# Fitting a nanobody to the strands of a DUF4402 protein

A lone tyrosine stood out on one patch of the DUF4402 domain-containing protein from Croceibacter, among strands and loops rich in serine. That protein was the target of a nanobody whose three binding loops, CDR1, CDR2 and CDR3, were edited in successive variants.

Target sequence: MNNLKVLLILFLCSTYTYSIGQTILAQNIEPYNFGMFTLGGQSSGVLNLTENSTLTTSQNITVLNQSTISAAKFLVTTTSVFPINVSISTSDVYLVNQFNETILLQPELPNDESFNISVLNPLTVSLGASLLISNNSPGHYNGDVEVMFIINSE

Starting nanobody: EVQLVESGGGVVQPGGSLRLSCAASGFTISSYTMYWYRQAAGIERELIASITSDGKTLYVDSVKGRFTISRDNSENTMYLQMNSLRAEDTGLYYCAARPGKYTAADFGKNLKYWGQGTLVTVSS

The predicted pose of the binder on its target:
């Protein structure tokens, strides 16, 4: 349960800014990684990953893997000398094991509605997430989370 | 205007039952994940149950077997049936709604619409 891909969909959101070609590049520098854990004999639980890569769990969940717990991290850059306003879009994703059982992954966006970036001020952003687990069998759960960085017109 | 309005709270004896409702207006719940949260005095608000748009339910273990979450998309309403109530179930119960796709601009800061809460008191 730790595969994360970034799909950049370049939106032309402008209609009335002067049109110097505006491009952004979003790079996923850390995927989501929730590690390995147990439900401690319980059937359900919630597992919260903060933007600082800190894991909090309901009392029935024990984290077993001590290695690479990570929030999803992105670097968003541009060649523009003028500020570009960018927002983040994503969706909830079902992580799936080999038996088609699912765990719901719910990304958490930052509190800021948008960000200004420029060639001198790139964006580094980390996204936490929650896992909602209900009567799941043991196994490896994987999925791809799409995170889009949308250029807003002002 | 988007609103979630909880109702059905009240005072009940241990072992009793209550049914909470969460009526939505200003949006349709059909593509939303719906939640019930509980806040006891002095404690942070905690998730107790959720139901996805396709009907998959989650319960925390303290309520599993006693509480049943359901949704009626035609009435734009979510429900929580609470049976075998205990004193520890006393608290303010909130519903929340989260869309399957979103930007921060769609929901302000927290990506969920929240209701105002309905009080449940379990006392002898």
């Amino acid at each position: 349960m730790n595969n994360l891909k970034v799909l950049l969909i370049l939106f032309l959101c402008s209609t009335y800014t002067y049109s110097i070609g505006q491009t952004i590049l979003a790079q996923n520098i850390e995927p989501y990684n929730f590690g390995m854990f147990t439900l401690g004999g319980q059937s359900s639980g919630v597992l919260n990953l903060t933007e600082n890569s800190t894991l909090t769990t309901s009392q029935n969940i024990t984290v077993l893997n001590q290695s690479t717990i990570s929030a999803a991290k992105f670097l968003v850059t541009t060649t523009s000398v003028f500020p570009i306003n960018v927002s983040i879009s994503t969706s909830d994703v079902y992580l799936v094991n080999q038996f088609n059982e699912t765990i719901l992954l719910q990304p958490e966006l930052p509190n800021d509605e948008s960000f200004n970036i420029s060639v001198l001020n790139p964006l580094t952003v980390s996204l936490g997430a929650s896992l909602l687990i209900s009567n799941n069998s043991p196994g490896h759960y994987n999925g791809d989370v799409e995170v889009m960085f949308i250029i807003n017109s002002e | 205007e988007v609103q979630l309005v909880e109702s059905g709270g009240g005072v009940v004896q241990p072992g009793g039952s209550l049914r909470l409702s969460c009526a939505a207006s200003g949006f349709t719940i059909s593509s939303y994940t719906m939640y019930w949260y509980r806040q006891a005095a002095g404690i942070e608000r905690e998730l107790i149950a959720s139901i996805t748009s396709d009907g998959k339910t989650l319960y925390v273990d303290s309520v599993k077997g006693r509480f049943t979450i359901s949704r009626d998309n035609s009435e734009n309403t979510m429900y929580l049936q609470m049976n075998s109530l205990r004193a520890e179930d006393t608290g303010l119960y909130y519903c929340a709604a989260r869309p399957g796709k979103y930007t921060a601009a769609d929901f302000g800061k927290n990506l969920k619409y929240w209701g105002q809460g309905t009080l449940v008191t379990v006392s002898s």

Every structure and outcome here was computed, not measured, with each effect judged by comparing predicted interfaces. Residues are numbered sequentially along each chain, without an antibody numbering scheme.

## CDR1 and CDR3

With T to R at position 33, the nanobody was predicted to bind worse than the starting design. The edit put a long, positive side chain into CDR1. Neither design had a reliable placement on the target, so no contact could explain the decline.

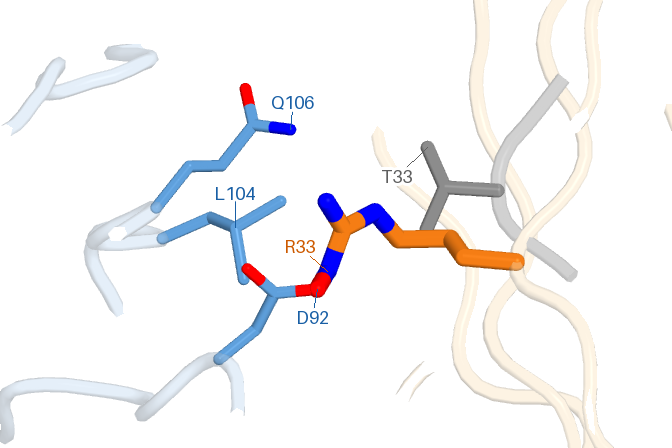
T to R at position 33, with the old side chain gray, the new one orange, and target D92, L104 and Q106 blue. The close-ups each come from a single predicted structure, whose polar contacts are dashed; the text follows the consensus of the predictions, so the two can differ.

Given R to Y at position 98 and T to L at position 103, the nanobody was expected to be a looser partner. These edits made CDR3 more hydrophobic, but the binding geometry remained uncertain, and the starting design was kept.

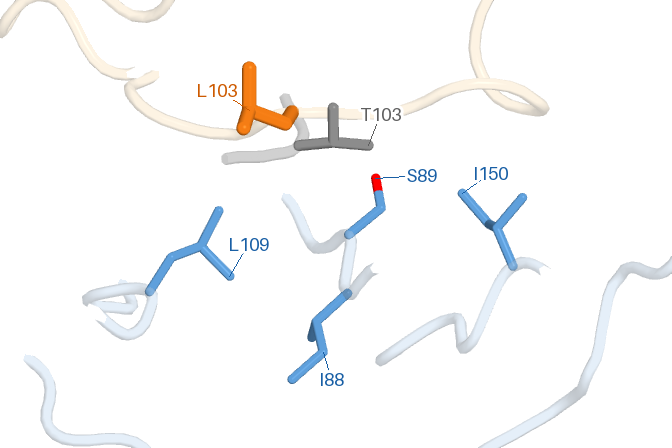
T to L at position 103, with target I88, S89, L109 and I150.

The variant with R to W at position 98 and K to Y at position 101 was predicted to bind less avidly than the start. It traded two positive CDR3 side chains for aromatic rings, again without trustworthy contacts to interpret.

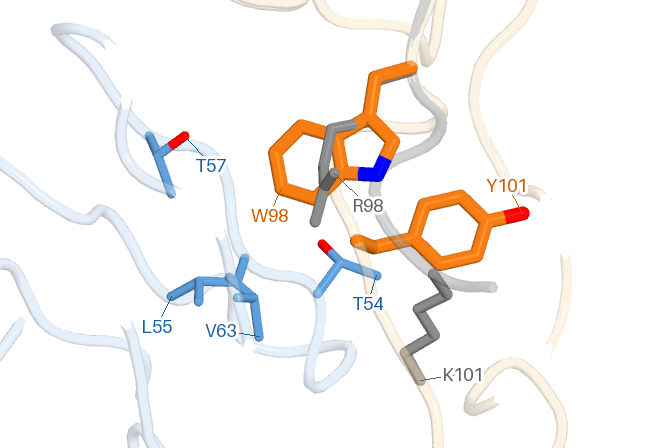
R to W at position 98 and K to Y at position 101, old binder overlaid on the new pose, with target T54, L55, T57 and V63.

Combining T to Y at position 33 with Y to T at position 102 made predicted binding worse. In effect, a tyrosine moved from CDR3 to CDR1, and where the nanobody sat was still unresolved.

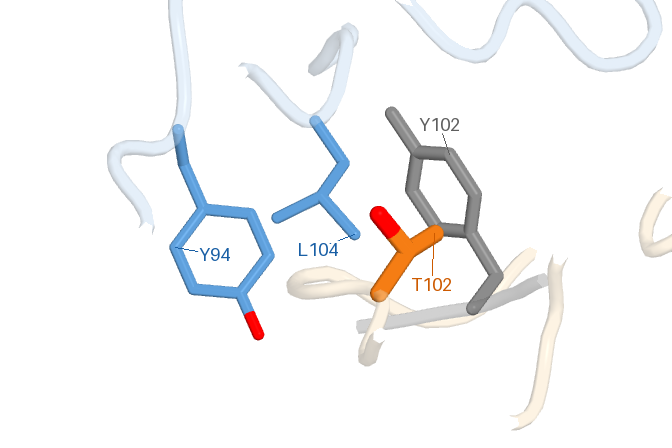
Y to T at position 102, old binder overlaid on the new pose, with target Y94 and L104.

With A to L at position 105 and K to E at position 109, the target was expected to find the nanobody a looser partner. Added bulk and a reversed charge in CDR3 yielded no dependable structure, so the start remained the best design so far.

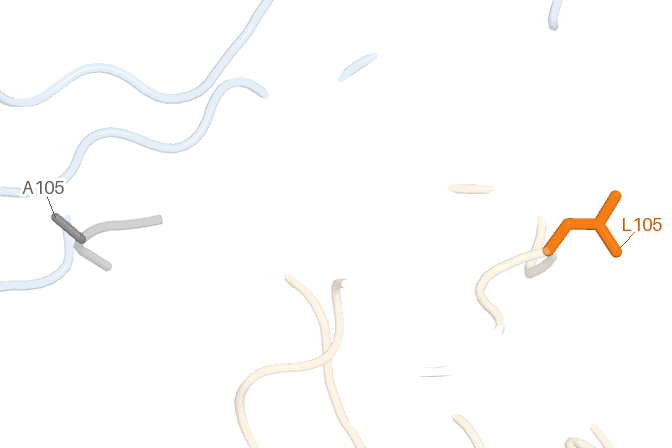
A to L at position 105, old binder overlaid on the new pose, with no target residue near enough to draw.

## CDR2 and the loops beside it

The variant with L to F at position 58 and Y to R at position 102 was predicted to bind far more avidly than the start. A well-defined complex now emerged. In CDR2, F58 rested against target L132, I133 and S134, a largely hydrophobic stretch suited to an aromatic ring.

In CDR3, the backbone of R102 hydrogen-bonded to target S89 and the backbone of T90. The arginine also bonded to the target's backbone at P107 and lay against its L109, as suits a long side chain with a polar tip. This comparison could not divide the credit, and both edits were carried forward.

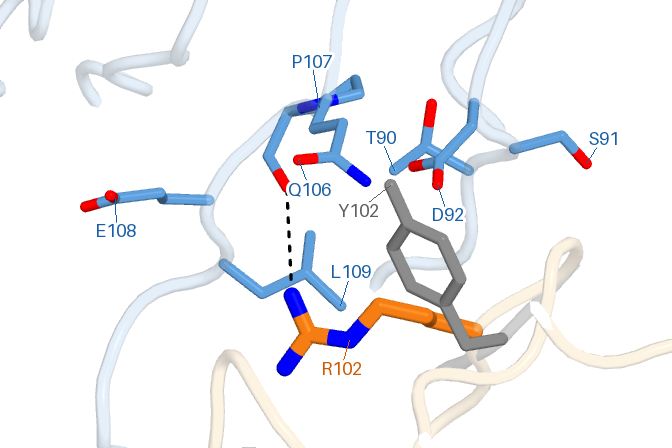
Y to R at position 102, with target T90 to D92 and Q106 to L109.

With Y to H at position 35 and D to F at position 54, predicted binding was far worse than for the best design so far. The binder's Y35, in CDR1, had hydrogen-bonded to target Q106, while its D54 had touched and bonded to the site's tyrosine, Y94. Afterwards the nanobody could no longer be placed reliably. Histidine has a shorter reach and phenylalanine has no polar group, so either edit may have removed an anchor.

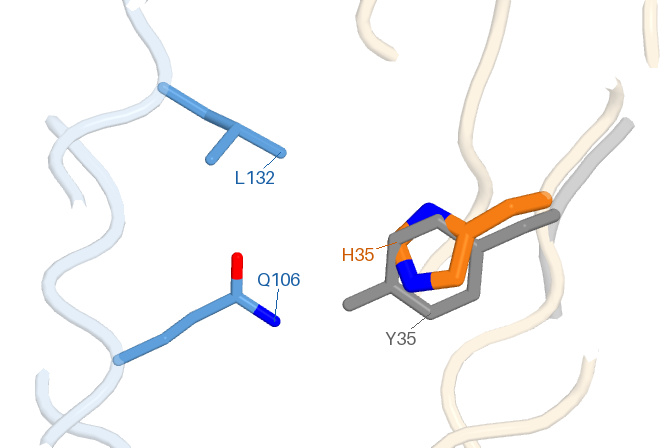
Y to H at position 35, with target Q106 and L132.

F to Y at position 58 made the nanobody a looser partner in the prediction. The ring still met target L132, I133 and S134, and also reached S44. Elsewhere, binder N110 gained a hydrogen bond to the backbone of target L109, while binder K56 lost its bond to the backbone of target T102. Accommodating the hydroxyl may have nudged CDR2 out of place.

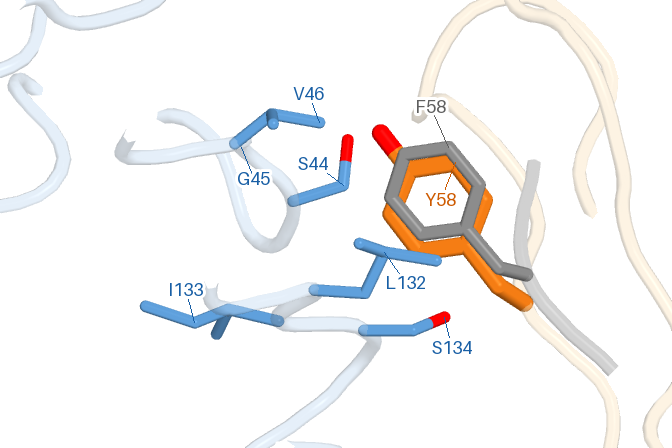
F to Y at position 58, with target S44 to V46 and L132 to S134.

The variant with T to S at position 52 and G to D at position 100 was expected to bind less avidly than the best design so far. Serine kept threonine's hydrogen bond to target Y94, and aspartate kept glycine's backbone pairing with target D92. However, the new negative charge sat close to that of D92, suggesting repulsion, although losing threonine's methyl group could also have mattered.

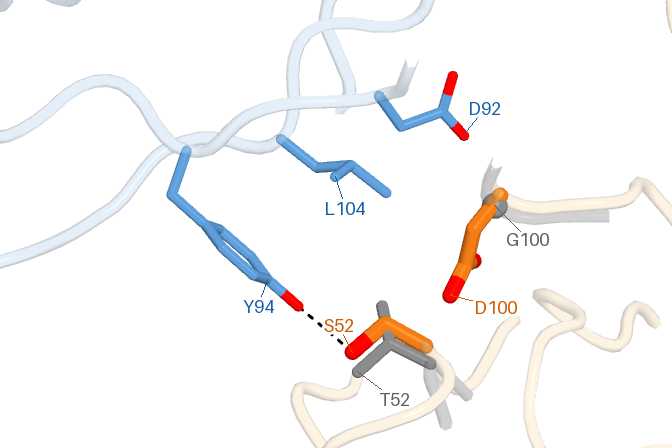
T to S at position 52 and G to D at position 100, with target D92, Y94 and L104.

With K to R at position 56, the nanobody was predicted to bind worse. Both side chains lay against target Y94 and T102 and hydrogen-bonded to T102, but only lysine also bonded to that threonine's backbone. The charge was unchanged, so lysine's compact tip probably fitted better than arginine's broad, flat one.

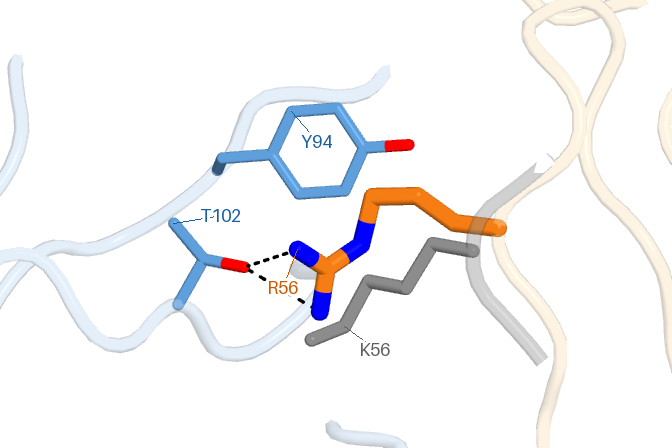
K to R at position 56, with target Y94 and T102.

After T to R at position 57 and K to L at position 101, the target was expected to find the nanobody a looser partner. Binder T57 had only grazed target S134, and arginine found no lasting contact. Binder K101 had brushed target S89, T90 and S91, while leucine brushed just the last two. Such faint contacts explained little, and neither edit was kept.

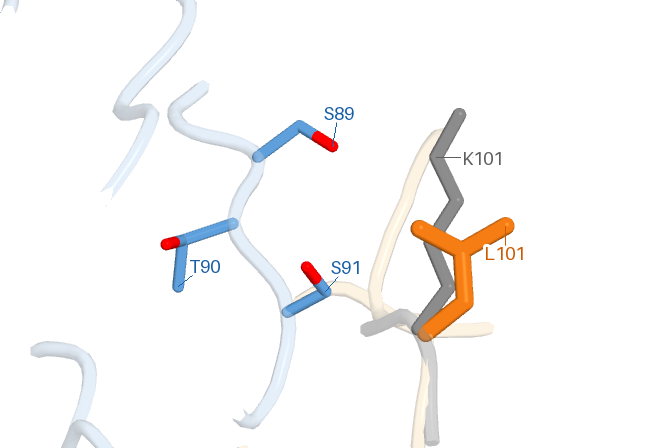
K to L at position 101, with target S89, T90 and S91.

## Around target D92 and L132

The variant with G to Q at position 100 was predicted to bind more avidly than the best design so far, and replaced it. The backbone hydrogen bond with target D92 persisted and no new contact appeared, leaving the gain unexplained by contacts. Glutamine is less flexible than glycine and may have steadied CDR3 without bringing aspartate's negative charge.

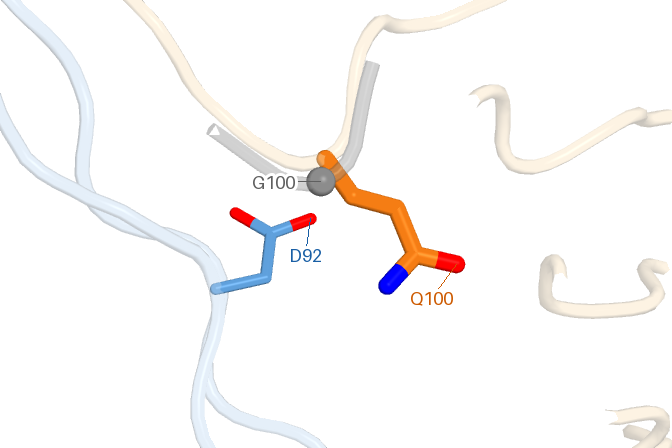
G to Q at position 100, with target D92.

With Y to N at position 35 and R to L at position 102, modelled binding was worse. Asparagine still bonded to target Q106, but leucine exchanged arginine's hydrogen bonds for packing against target T90, S91 and M148, and the nanobody shifted.

Binder S50 now bonded to target Q106, binder F58 met target L104, and binder R98 formed a salt bridge with target E108. Meanwhile F58 left target V46, and the nanobody's framework residue D61 lost its bonds to target S43. The new contacts apparently did not repay the losses.

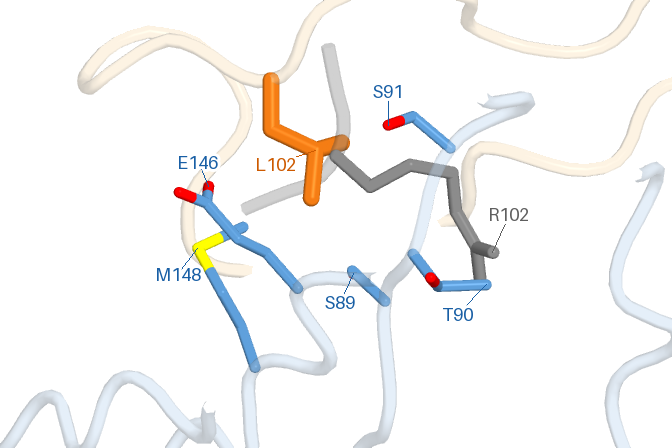
R to L at position 102, old binder overlaid on the new pose, with target S89 to S91, E146 and M148.

A to L at position 104 gave a looser predicted partner. Alanine had lightly touched target S87, I88 and E113, whereas leucine made no consistent contact. The larger side chain may have lacked room at this point in CDR3, and alanine stayed.

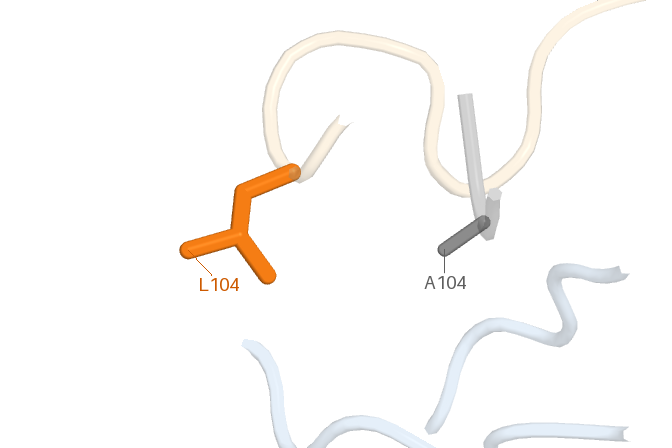
A to L at position 104, old binder overlaid on the new pose, with no target residue close enough to show.

The variant with F to L at position 58 was expected to bind far less avidly than the best design so far. Phenylalanine had contacted target V46, L132 and I133, while leucine met L132, I133 and S134 but missed V46. This reversion isolated one of the earlier paired edits and showed that F58 mattered in its own right, plausibly because its ring spanned hydrophobic residues on separate strands.

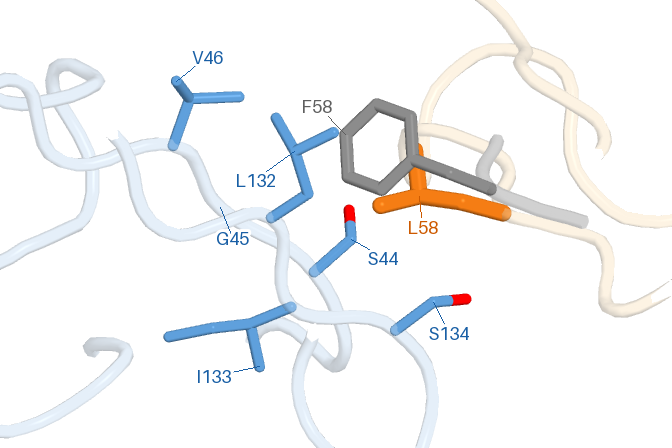
F to L at position 58, with target S44 to V46 and L132 to S134.

## Along CDR3

With Q to L at position 100 and K to D at position 101, the nanobody was predicted to bind far worse. Leucine kept the backbone bond to target D92 and also leaned on that residue, while aspartate replaced lysine's faint contacts with a hydrogen bond to target S91. Binder R102 gained a salt bridge to D92, binder T103 met target S89, and binder A104 paired backbones with target I88.

These gains did not explain the decline. Covering target D92 with a hydrophobic group, or putting another acid in its vicinity, may have been costly. Both edits were dropped.

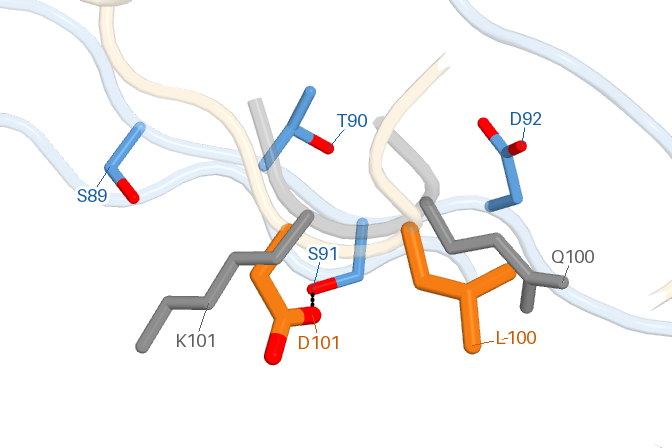
Q to L at position 100 and K to D at position 101, with target S89 to D92.

Given A to P at position 105 and D to L at position 106, the target was expected to find the nanobody a tighter partner. Neither original residue had held a contact. Proline now nestled against target E113, S114 and F115, while leucine remained unengaged. Binder R102 gained a salt bridge with target D92, and binder T103 touched and bonded to target S89, although binder R98 stopped packing against target Q106.

Proline's ring suits an aromatic neighbour and may have stiffened the loop, but removing an aspartate might also have helped against this acidic part of the target. Both edits were kept.

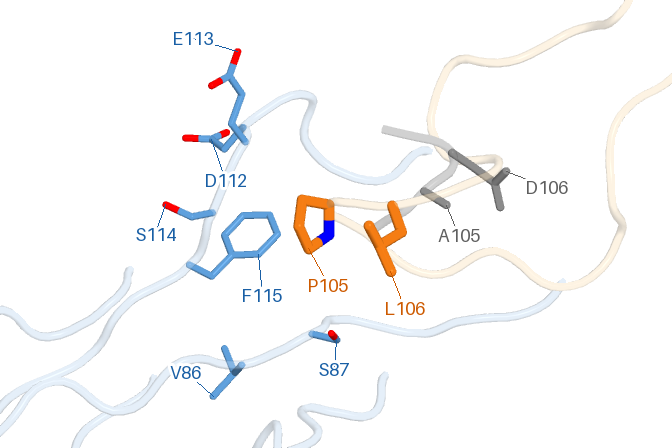
A to P at position 105 and D to L at position 106, old binder overlaid on the new pose, with target V86, S87 and D112 to F115.

## The whole interface

That variant was the best overall, with a confidently modelled interface and far better predicted binding than the start. Its new residues were F58, Q100, R102, P105 and L106.

Final nanobody: EVQLVESGGGVVQPGGSLRLSCAASGFTISSYTMYWYRQAAGIERELIASITSDGKTFYVDSVKGRFTISRDNSENTMYLQMNSLRAEDTGLYYCAARPQKRTAPLFGKNLKYWGQGTLVTVSS

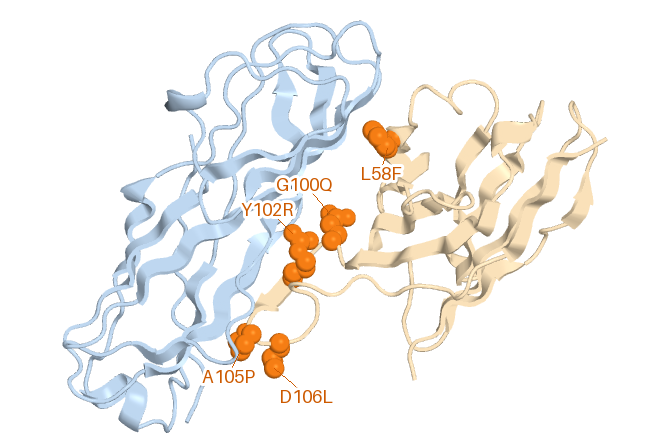
The final complex, with the target pale blue, the binder pale orange and the side chains that differ from the start as orange spheres.

In and around CDR2, the predictions favored phenylalanine at position 58, against target V46, L132 and I133. They also favored keeping the binder's polar T52, D54 and K56 around target Y94, and its Y35 facing target Q106, though of these only K56 was tested alone. Framework D61 and K64, never edited, added hydrogen bonds around target S43, S44 and N135.

In CDR3, the predictions favored a loop whose backbone at positions 100, 102 and 104 paired with target D92, T90 and I88. The preferred side chains were neutral glutamine at 100, arginine at 102 reaching target D92 and P107, and small alanine at 104. Proline at 105, beside target F115, was favored together with leucine at 106.

The predictions argued against leucine or tyrosine at 58, arginine at 56 and leucine at 104. Less certainly, because those edits came in pairs, they argued against acids at 100 or 101, where the loop passed the target's negatively charged D92.